# Tuning a nanobody against a bacterial plasmid stabilization protein

The target is a plasmid stabilization protein from bacteria. The site of interest spans beta strands, neighboring helices and nearby loops, with a mix of charged and hydrophobic side chains.

Target sequence: MGAYEVGFGSAAVEKNFAKELSRLDRCALLRIKEAIASLGDEPRPKGKKMKALRPPIRVFAFLAQYRIRVGDYRILYDVDDEHRRVVLLALRRRSEKTYR

Starting nanobody sequence: QVQLQESGGGLVQAGGSLRLSCTTSGFSFILNALSWFRQAPGEEREFVGAIIVASGRTDYADSVKGRFTISRDNAKNTFYLQMNSLKTEDTAVYYCAARTRFFFKPNDESAYAYWGQGTQVTVSS

This is the structural model for those sequences.
């Protein structure tokens, strides 16, 4: 609906993102897919699940300016308003750094 | 890891209609665009039309404008090519193709990383 296009900026990002998608159980996968679709409609959702990253997180040659939480995961992404794009960058588990 | 499968091809009389389906699997909900291409024997593959998944905007080759329509179902795993007012010159193998990345023109087949196996459409006079 005049929404933002959603996609990847490079093959390397896509490969790593797809790898993480393949490791999700069915319930988590559905929630992630719904979240991604919603970003196309509203790339900067209001609420506690969304955060502008300060500083941005580097993912390959890109900088993730935003993240949204989805259960035990977060989606790192950027928004290119000039071209109306949501650039998906990473899918990461929130709790893994607590186990060193 | 997008997988595409075309179906719905066959023999049809000129002036008739046919609907092709392209079923997507894998990470299809993150597709950027889906397109249809066709190739007649001895000819280069040509662009038929495209749909931008997020917006639903479509674009068509001049030769099919007004006769062909691309759509998707509400479950978002199947795309259709509705072909009306078919002509013998529409005879070809039809392919669906998809991209997940930006930076490509809709009608540039090199932009599409994922392709189906093709389905034959034959229009008889």
């Amino acid at each position: 609906m005049g929404a933002y296009e959603v996609g990847f900026g490079s093959a390397a990002v896509e490969k790593n993102f797809a790898k993480e998608l393949s490791r999700l159980d069915r319930c988590a996968l559905l929630r992630i897919k719904e979240a991604i679709a919603s970003l196309g409609d509203e790339p900067r959702p209001k609420g506690k699940k969304m955060k502008a990253l300060r500083p941005p997180i580097r993912v390959f040659a890109f900088l993730a300016q935003y993240r949204i939480r989805v259960g035990d995961y977060r989606i790192l992404y950027d928004v290119d308003d000039e071209h109306r794009r949501v650039v998906l960058l990473a899918l990461r588990r929130r709790s893994e750094k607590t186990y060193r | 890891q997008v997988q595409l499968q075309e179906s719905g091809g066959g023999l049809v009389q000129a002036g008739g209609s046919l609907r092709l389906s392209c079923t997507t699997s894998g990470f299809s909900f993150i597709l950027n665009a889906l397109s249809w291409f066709r190739q007649a024997p001895g000819e280069e593959r040509e662009f038929v039309g495209a749909i931008i998944v997020a917006s639903g905007r479509t674009d068509y080759a001049d030769s099919v404008k007004g006769r062909f329509t691309i759509s998707r179902d509400n479950a978002k795993n199947t795309f259709y090519l509705q072909m009306n007012s078919l002509k013998t010159e529409d005879t070809a193998v039809y392919y669906c193709a998809a991209r997940t990345r930006f930076f490509f023109k809709p009608n540039d087949e090199s932009a599409y990383a994922y392709w189906g196996q093709g389905t034959q459409v034959t229009v008889s006079s």

The binder is a nanobody, a single antibody domain with binding loops called CDR1, CDR2 and CDR3. Residues are numbered sequentially along each chain, without an antibody numbering scheme. Every mutation is in the binder, and each mutant is built from and compared with the current lead, the best design so far. All structures and binding effects here are computed, and none has been tested by experiment.

## F102W

Q: The starting design has no reliable placement on the target, so its contacts are unknown. What happens when F102 in CDR3 grows to tryptophan?

A: The mutation is expected to hurt. The mutant cannot be placed reliably either, so contacts offer no explanation.

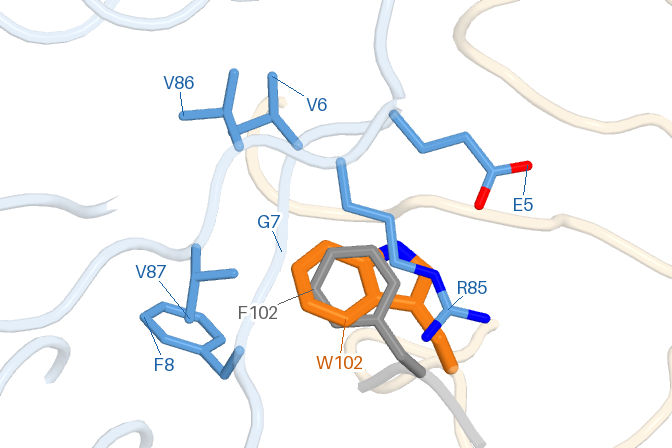
F102W near target E5–F8 and R85–V87, with the old side chain gray, the new one orange and target residues blue. Throughout, dashed lines are the polar contacts of just the one model drawn; the text follows the consensus of the predictions, so the two can differ.

## N32K

Q: What if neutral N32 in CDR1 becomes a longer, positively charged lysine?

A: Predicted binding is reduced. The binder's position remains uncertain, and so does the cause.

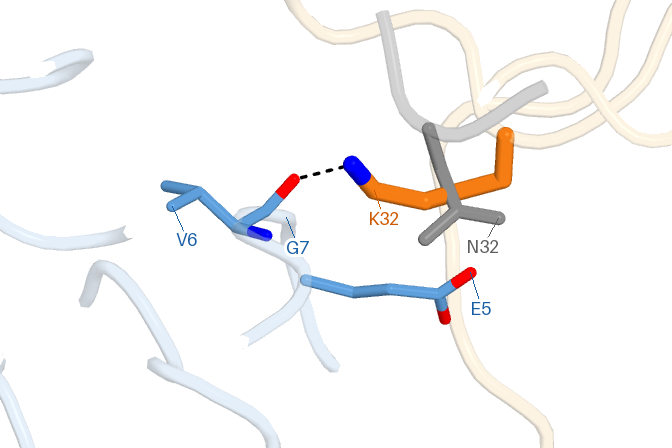
N32K beside target E5, V6 and G7.

## F102H

Q: How does histidine, a smaller and more polar ring, compare with F102?

A: This mutant is predicted to bind worse, again without a dependable structure to show why.

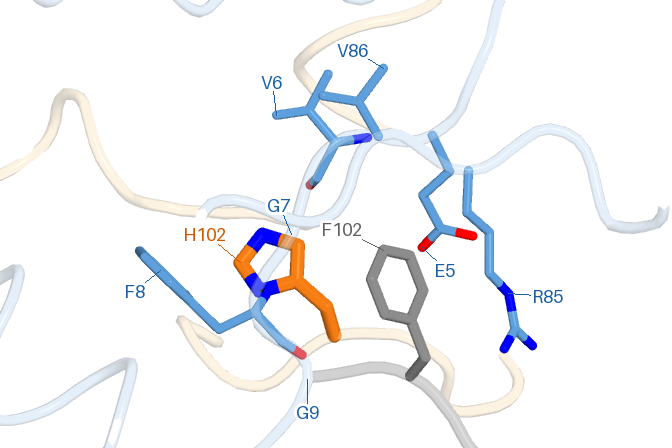
F102H near target E5–G9, R85 and V86.

## F27Y and F102Y

Q: Tyrosine adds a hydroxyl to phenylalanine's ring. What does that do at both F27 in CDR1 and F102?

A: The pair is predicted to diminish binding. Placement is still unresolved, and the two effects cannot be separated. The starting design remains the current lead.

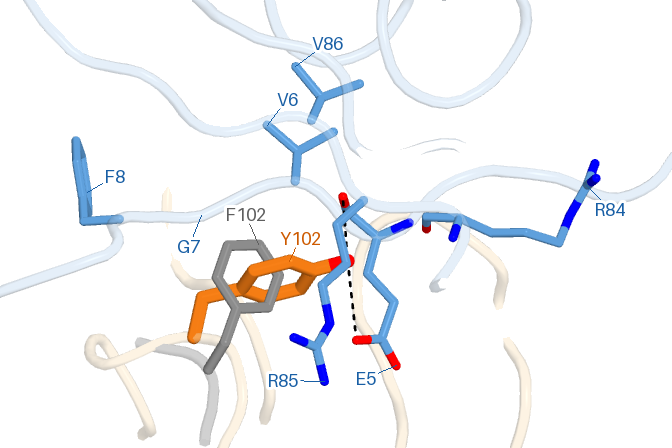
F102Y near target E5–F8 and R84–V86.

## L31I and I52R

Q: L31 in CDR1 becomes its isomer isoleucine, while hydrophobic I52 in CDR2 becomes positively charged arginine. What follows?

A: Predicted binding is greatly improved, and both mutations enter the current lead. The binder now takes a defined position, in which R52 forms a salt bridge, a pairing of opposite charges, with target E5. I31 makes no consistent contact. The bridge plausibly helps anchor the binder, though this mutant cannot divide the credit between the mutations.

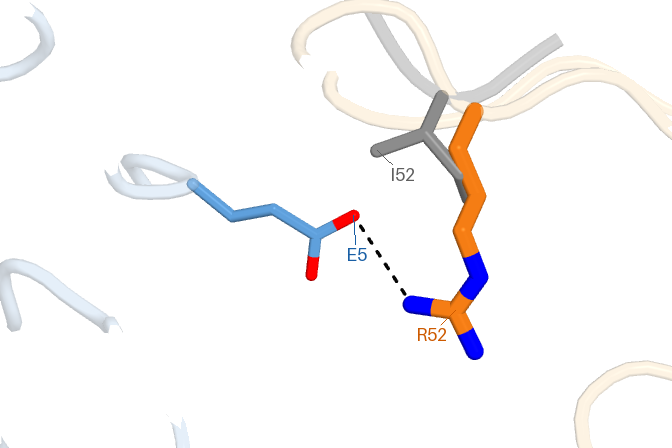
I52R with target E5.

## I30L

Q: I30 in CDR1 rests against target F8. Does it matter if leucine moves the side chain's branch one carbon outward?

A: The change is expected to help, and L30 is carried forward. It touches both F8 on the target's strand and L21 on its helix, while binder R101 leaves target S10. Leucine's shape probably fits the hydrophobic space between strand and helix better.

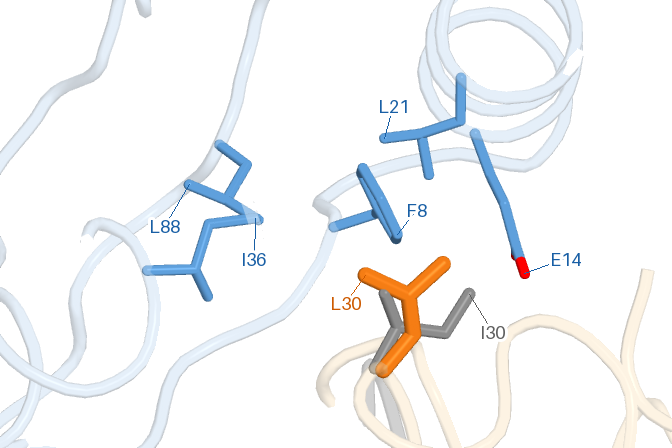
I30L among target F8, E14, L21, I36 and L88.

## N32D

Q: Binder N32 hydrogen bonds to the backbone of target V6. How does aspartate, similar in shape but negatively charged, fare?

A: Predicted binding is sharply reduced, and the binder loses its defined position. Aspartate lacks asparagine's hydrogen bond donor and brings negative charge near target E5, either of which could be responsible.

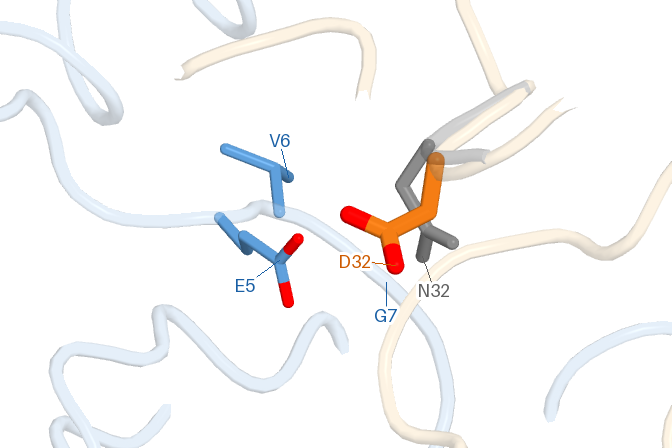
N32D laid onto the earlier design's pose, beside target E5, V6 and G7.

## F29I

Q: F29 in CDR1 lies against target L21, L29 and K33. What does isoleucine do in its place?

A: The mutant is predicted to bind far worse. Of those partners, I29 retains only K33, and binder R101 returns to target S10. Hydrophobic character alone seems insufficient: the ring's reach is probably needed to cover the target's leucines.

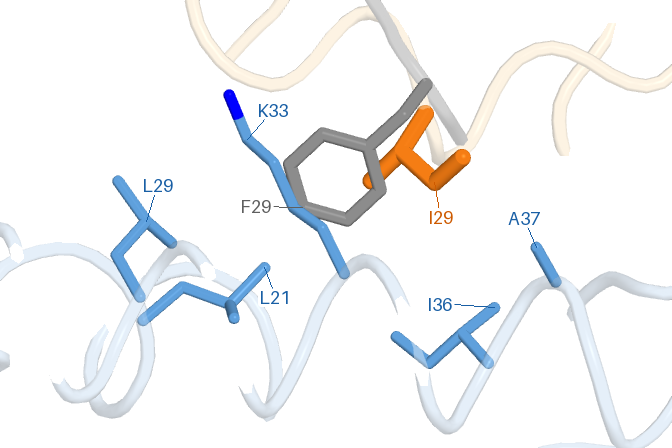
F29I among target L21, L29, K33, I36 and A37.

## N32I and R52N

Q: Binder N32 bonds to the target's V6 backbone, and R52 pairs with target E5. What if they become isoleucine and asparagine, respectively?

A: Together they are expected to hurt badly. I32 only grazes target E5, V6 and G7, while N52 offers E5 a neutral hydrogen bond. Binder R99 also loses its salt bridge to E5, although T100 and R101 gain contact with target F8 and S10. The weakened polar network is a likely cause, with neither mutation singled out.

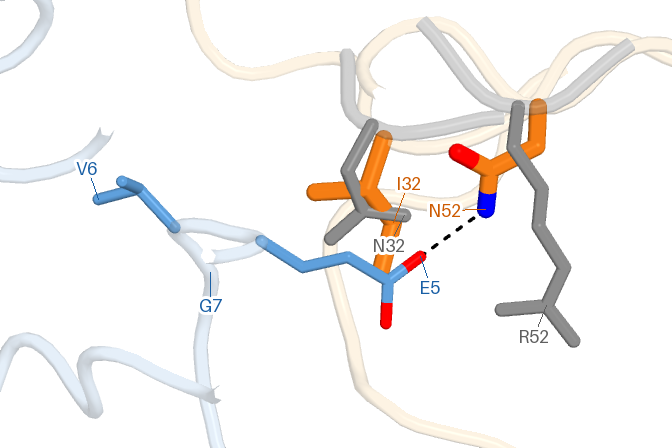
N32I and R52N near target E5, V6 and G7.

## N32S

Q: Serine is polar like asparagine, but shorter. How does it do at binder position 32, opposite the target's V6 backbone?

A: It is predicted to diminish binding greatly. S32 merely brushes target E5 and V6, and both the backbone hydrogen bond and binder R52's salt bridge disappear. Added contacts from binder T100 and R101 do not compensate. Asparagine seems to supply a donor at just the length needed, which may also steady its neighbors.

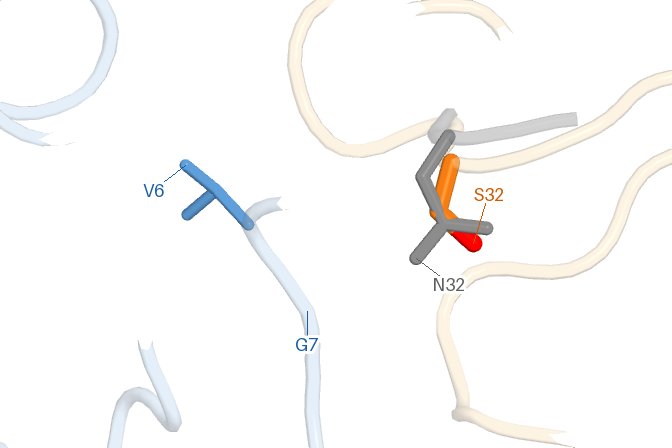
N32S beside target V6 and G7.

## F27I

Q: Binder F27 covers target L21, S22 and L29. What comes of trading its ring for isoleucine?

A: Predicted binding is reduced. I27 meets target A18 and L21 but misses S22 and L29, while binder R101 picks up target S10. The shorter side chain apparently cannot span this helical surface as well.

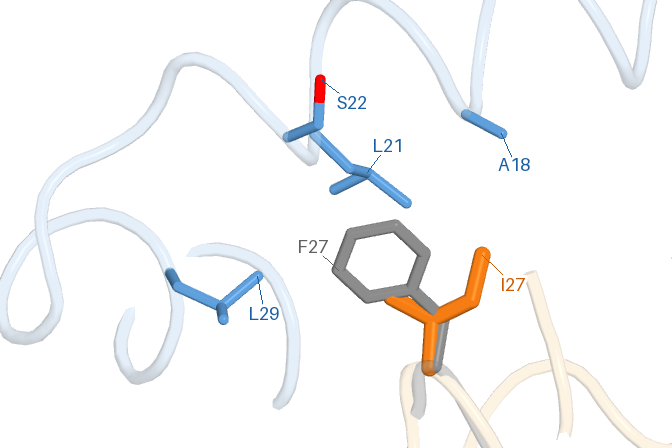
F27I with target A18, L21, S22 and L29.

## T100R

Q: T100 in CDR3 makes a backbone-to-backbone hydrogen bond with target F8 and also hydrogen bonds to target E14. What does arginine do next to that acidic residue?

A: The mutation is expected to hurt substantially. R100 keeps the backbone bond and leans on F8 and E14, but the hydrogen bond to E14 goes and no salt bridge replaces it. The binder also shifts, suggesting that arginine is too bulky here. Opposite charges need suitable geometry to pair.

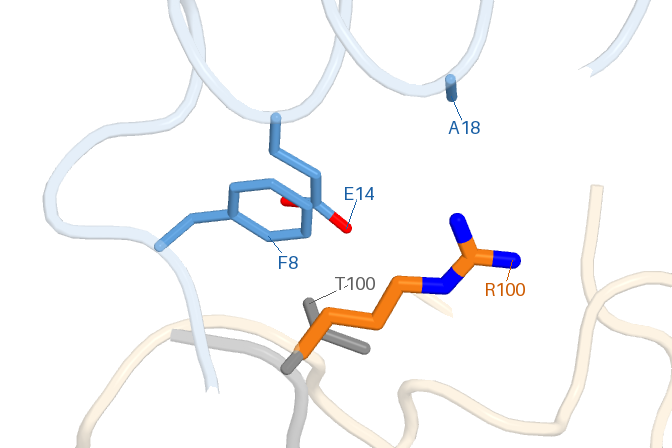
T100R near target F8, E14 and A18.

## T100S

Q: Serine keeps threonine's hydroxyl and drops its methyl group. How does that affect binder T100, with its bonds to target F8 and E14?

A: This mutant is predicted to bind much worse. S100 touches F8 and retains the backbone bond, and binder R101 gains target S10, but the bond to E14 is lost. Both replacements of T100 share that loss, so threonine's methyl may help aim the hydroxyl at E14.

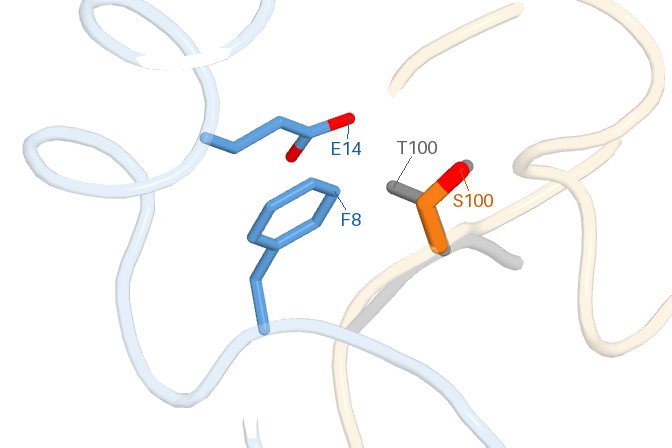
T100S with target F8 and E14.

## L30K and F103Y

Q: Binder L30 nestles against target F8 and L21, while F103 in CDR3 only skims target R85. What if they become lysine and tyrosine, respectively?

A: Predicted binding is greatly reduced. K30 contacts target V6 and I36 instead, and Y103 stays marginal. Binder F27 loses target S22 and F29 loses target L29, while N32 and R101 gain contact with target E5 and S10. A charge in the hydrophobic patch may unsettle CDR1, though F103Y could contribute too.

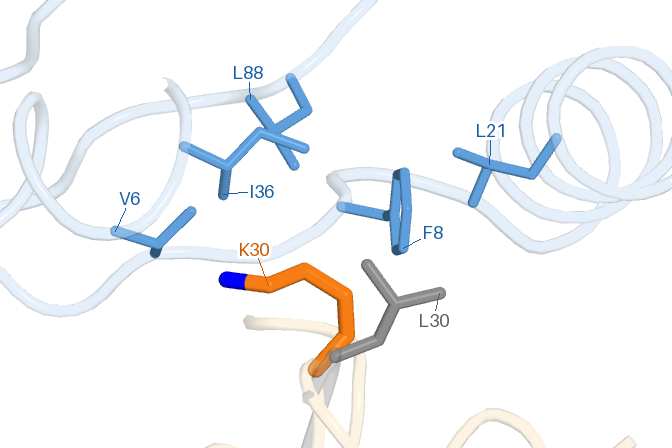
L30K among target V6, F8, L21, I36 and L88.

## R99Y

Q: R99 in CDR3 forms a salt bridge with target E5, as R52 does. What is the effect of an uncharged tyrosine at position 99?

A: It is predicted to diminish binding severely, and the binder can no longer be placed with confidence. R52 alone apparently cannot hold the arrangement, although a poor fit of the ring is also possible.

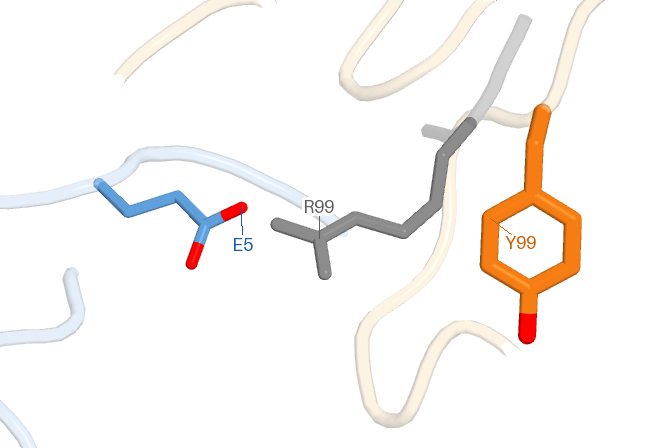
R99Y with target E5.

## F104G

Q: F104 in CDR3 has no consistent contact with the target. What happens when glycine removes its side chain?

A: The mutation is predicted to boost binding and joins the current lead. G104 has no lasting target contact either. Nearby, binder R101 settles against target E14, R99 comes close to the like-charged target R85, and F102 loses its packing against target F8. These mixed changes do not clearly explain the gain, but glycine's flexibility may let the loop sit more comfortably.

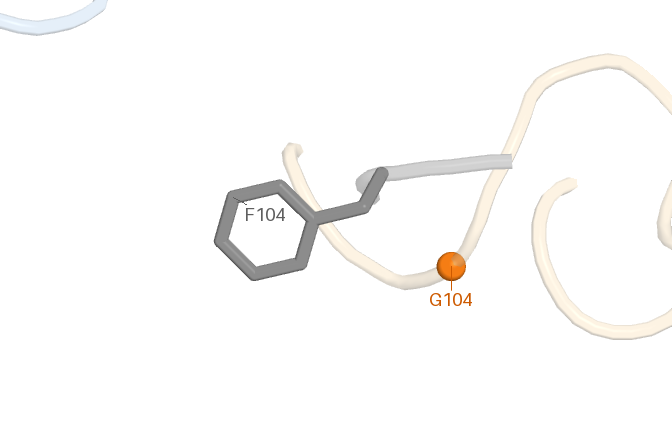
F104G with the old binder laid onto the new pose and no target residue close enough to draw.

## F27M and R52K

Q: In the current lead, F27 touches target A18, L21, S22 and L29, and R52 pairs with target E5. How do methionine at 27 and lysine at 52 compare?

A: The double mutant is predicted to bind worse. K52 lies against E5 and preserves the salt bridge, while M27 keeps every partner except L29. That echoes F27I and suggests that reaching target L29 matters, but lysine may share responsibility.

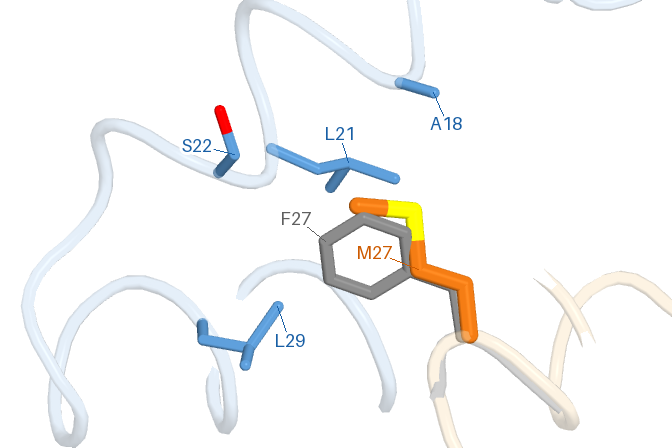
F27M with target A18, L21, S22 and L29.

## F102P

Q: Binder F102 lies across target E5, V6, G7, R85 and V87, and its backbone hydrogen bonds to that of target F8. What does proline do here?

A: It is expected to hurt greatly. P102 touches only G7 and R85, with a backbone hydrogen bond to R85 replacing the one to F8, and neighboring contacts rearrange. Proline has neither a broad aromatic face nor a backbone NH, so it probably disrupts both surface coverage and pairing with the strand.

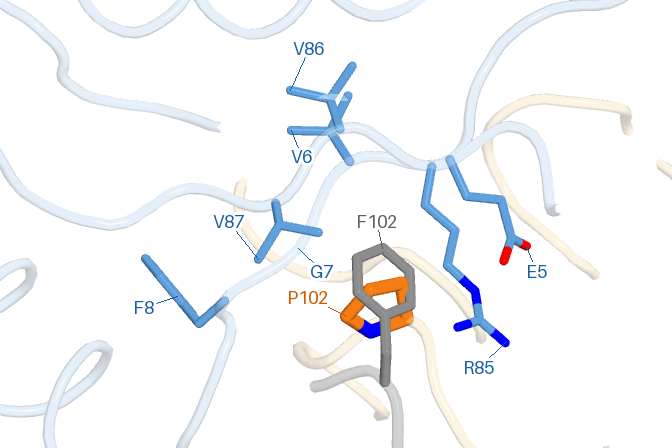
F102P near target E5–F8 and R85–V87.

## R52G

Q: What if binder R52, the CDR2 partner of target E5, becomes glycine with no other change?

A: Predicted binding is reduced. G52 makes no regular contact with the target, and binder R99 is no longer close to target R85. Losing the salt bridge is the likely cost, which supports a contribution from R52 in its own right.

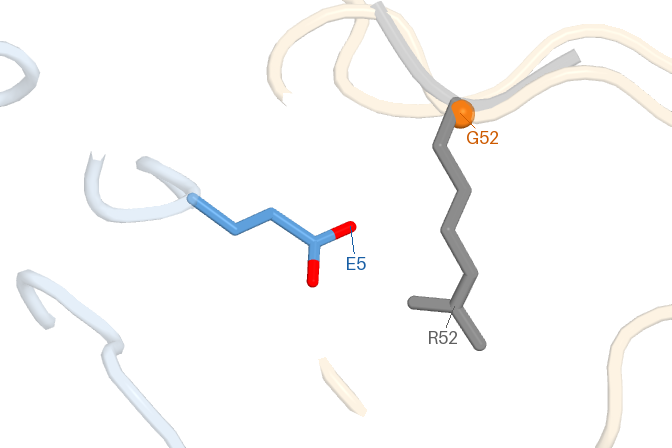
R52G with target E5.

## What this target wants from a binder

The best design carries I30L, L31I, I52R and F104G. It is predicted to bind far better than the starting nanobody, with a confidently modeled interface.

Final sequence: QVQLQESGGGLVQAGGSLRLSCTTSGFSFLINALSWFRQAPGEEREFVGAIRVASGRTDYADSVKGRFTISRDNAKNTFYLQMNSLKTEDTAVYYCAARTRFFGKPNDESAYAYWGQGTQVTVSS

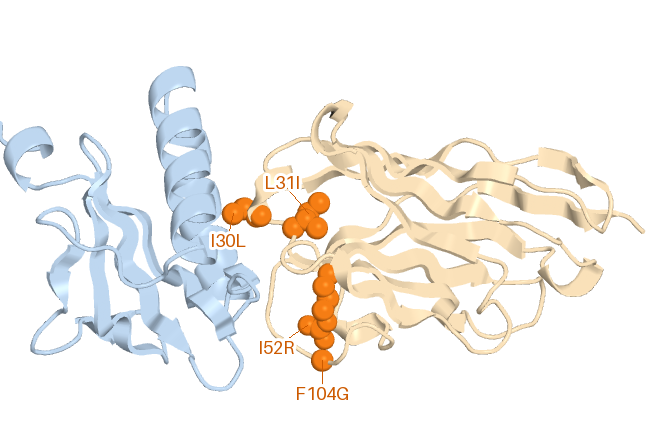
The whole final complex, with the target pale blue, the binder pale orange and side chains that differ from the start as orange spheres.

On the target's helices, the predictions favor hydrophobic side chains of particular shapes: phenylalanines at binder positions 27 and 29 to reach target L21 and L29, and leucine at 30 to link target L21 with F8 on the adjacent strand.

Along that strand, they favor precise polar contacts. Binder R52 and R99 pair with target E5, and N32 bonds to the backbone of target V6. Binder T100 and F102 form backbone bonds with target F8, with the F102 ring covering the strand surface, while T100, R101 and Y114 engage target E14. Away from direct contact, glycine is preferred to phenylalanine at 104.

The predictions argue against smaller side chains at 27 and 29, removing the positive charge at 52 or 99, and probably adding charge at 30. They also disfavor every replacement tried at 32, 100 and 102. Even changes as modest as N32D and T100S are expected to hurt greatly, so chemical resemblance is a poor guide where a specific hydrogen bond is at stake.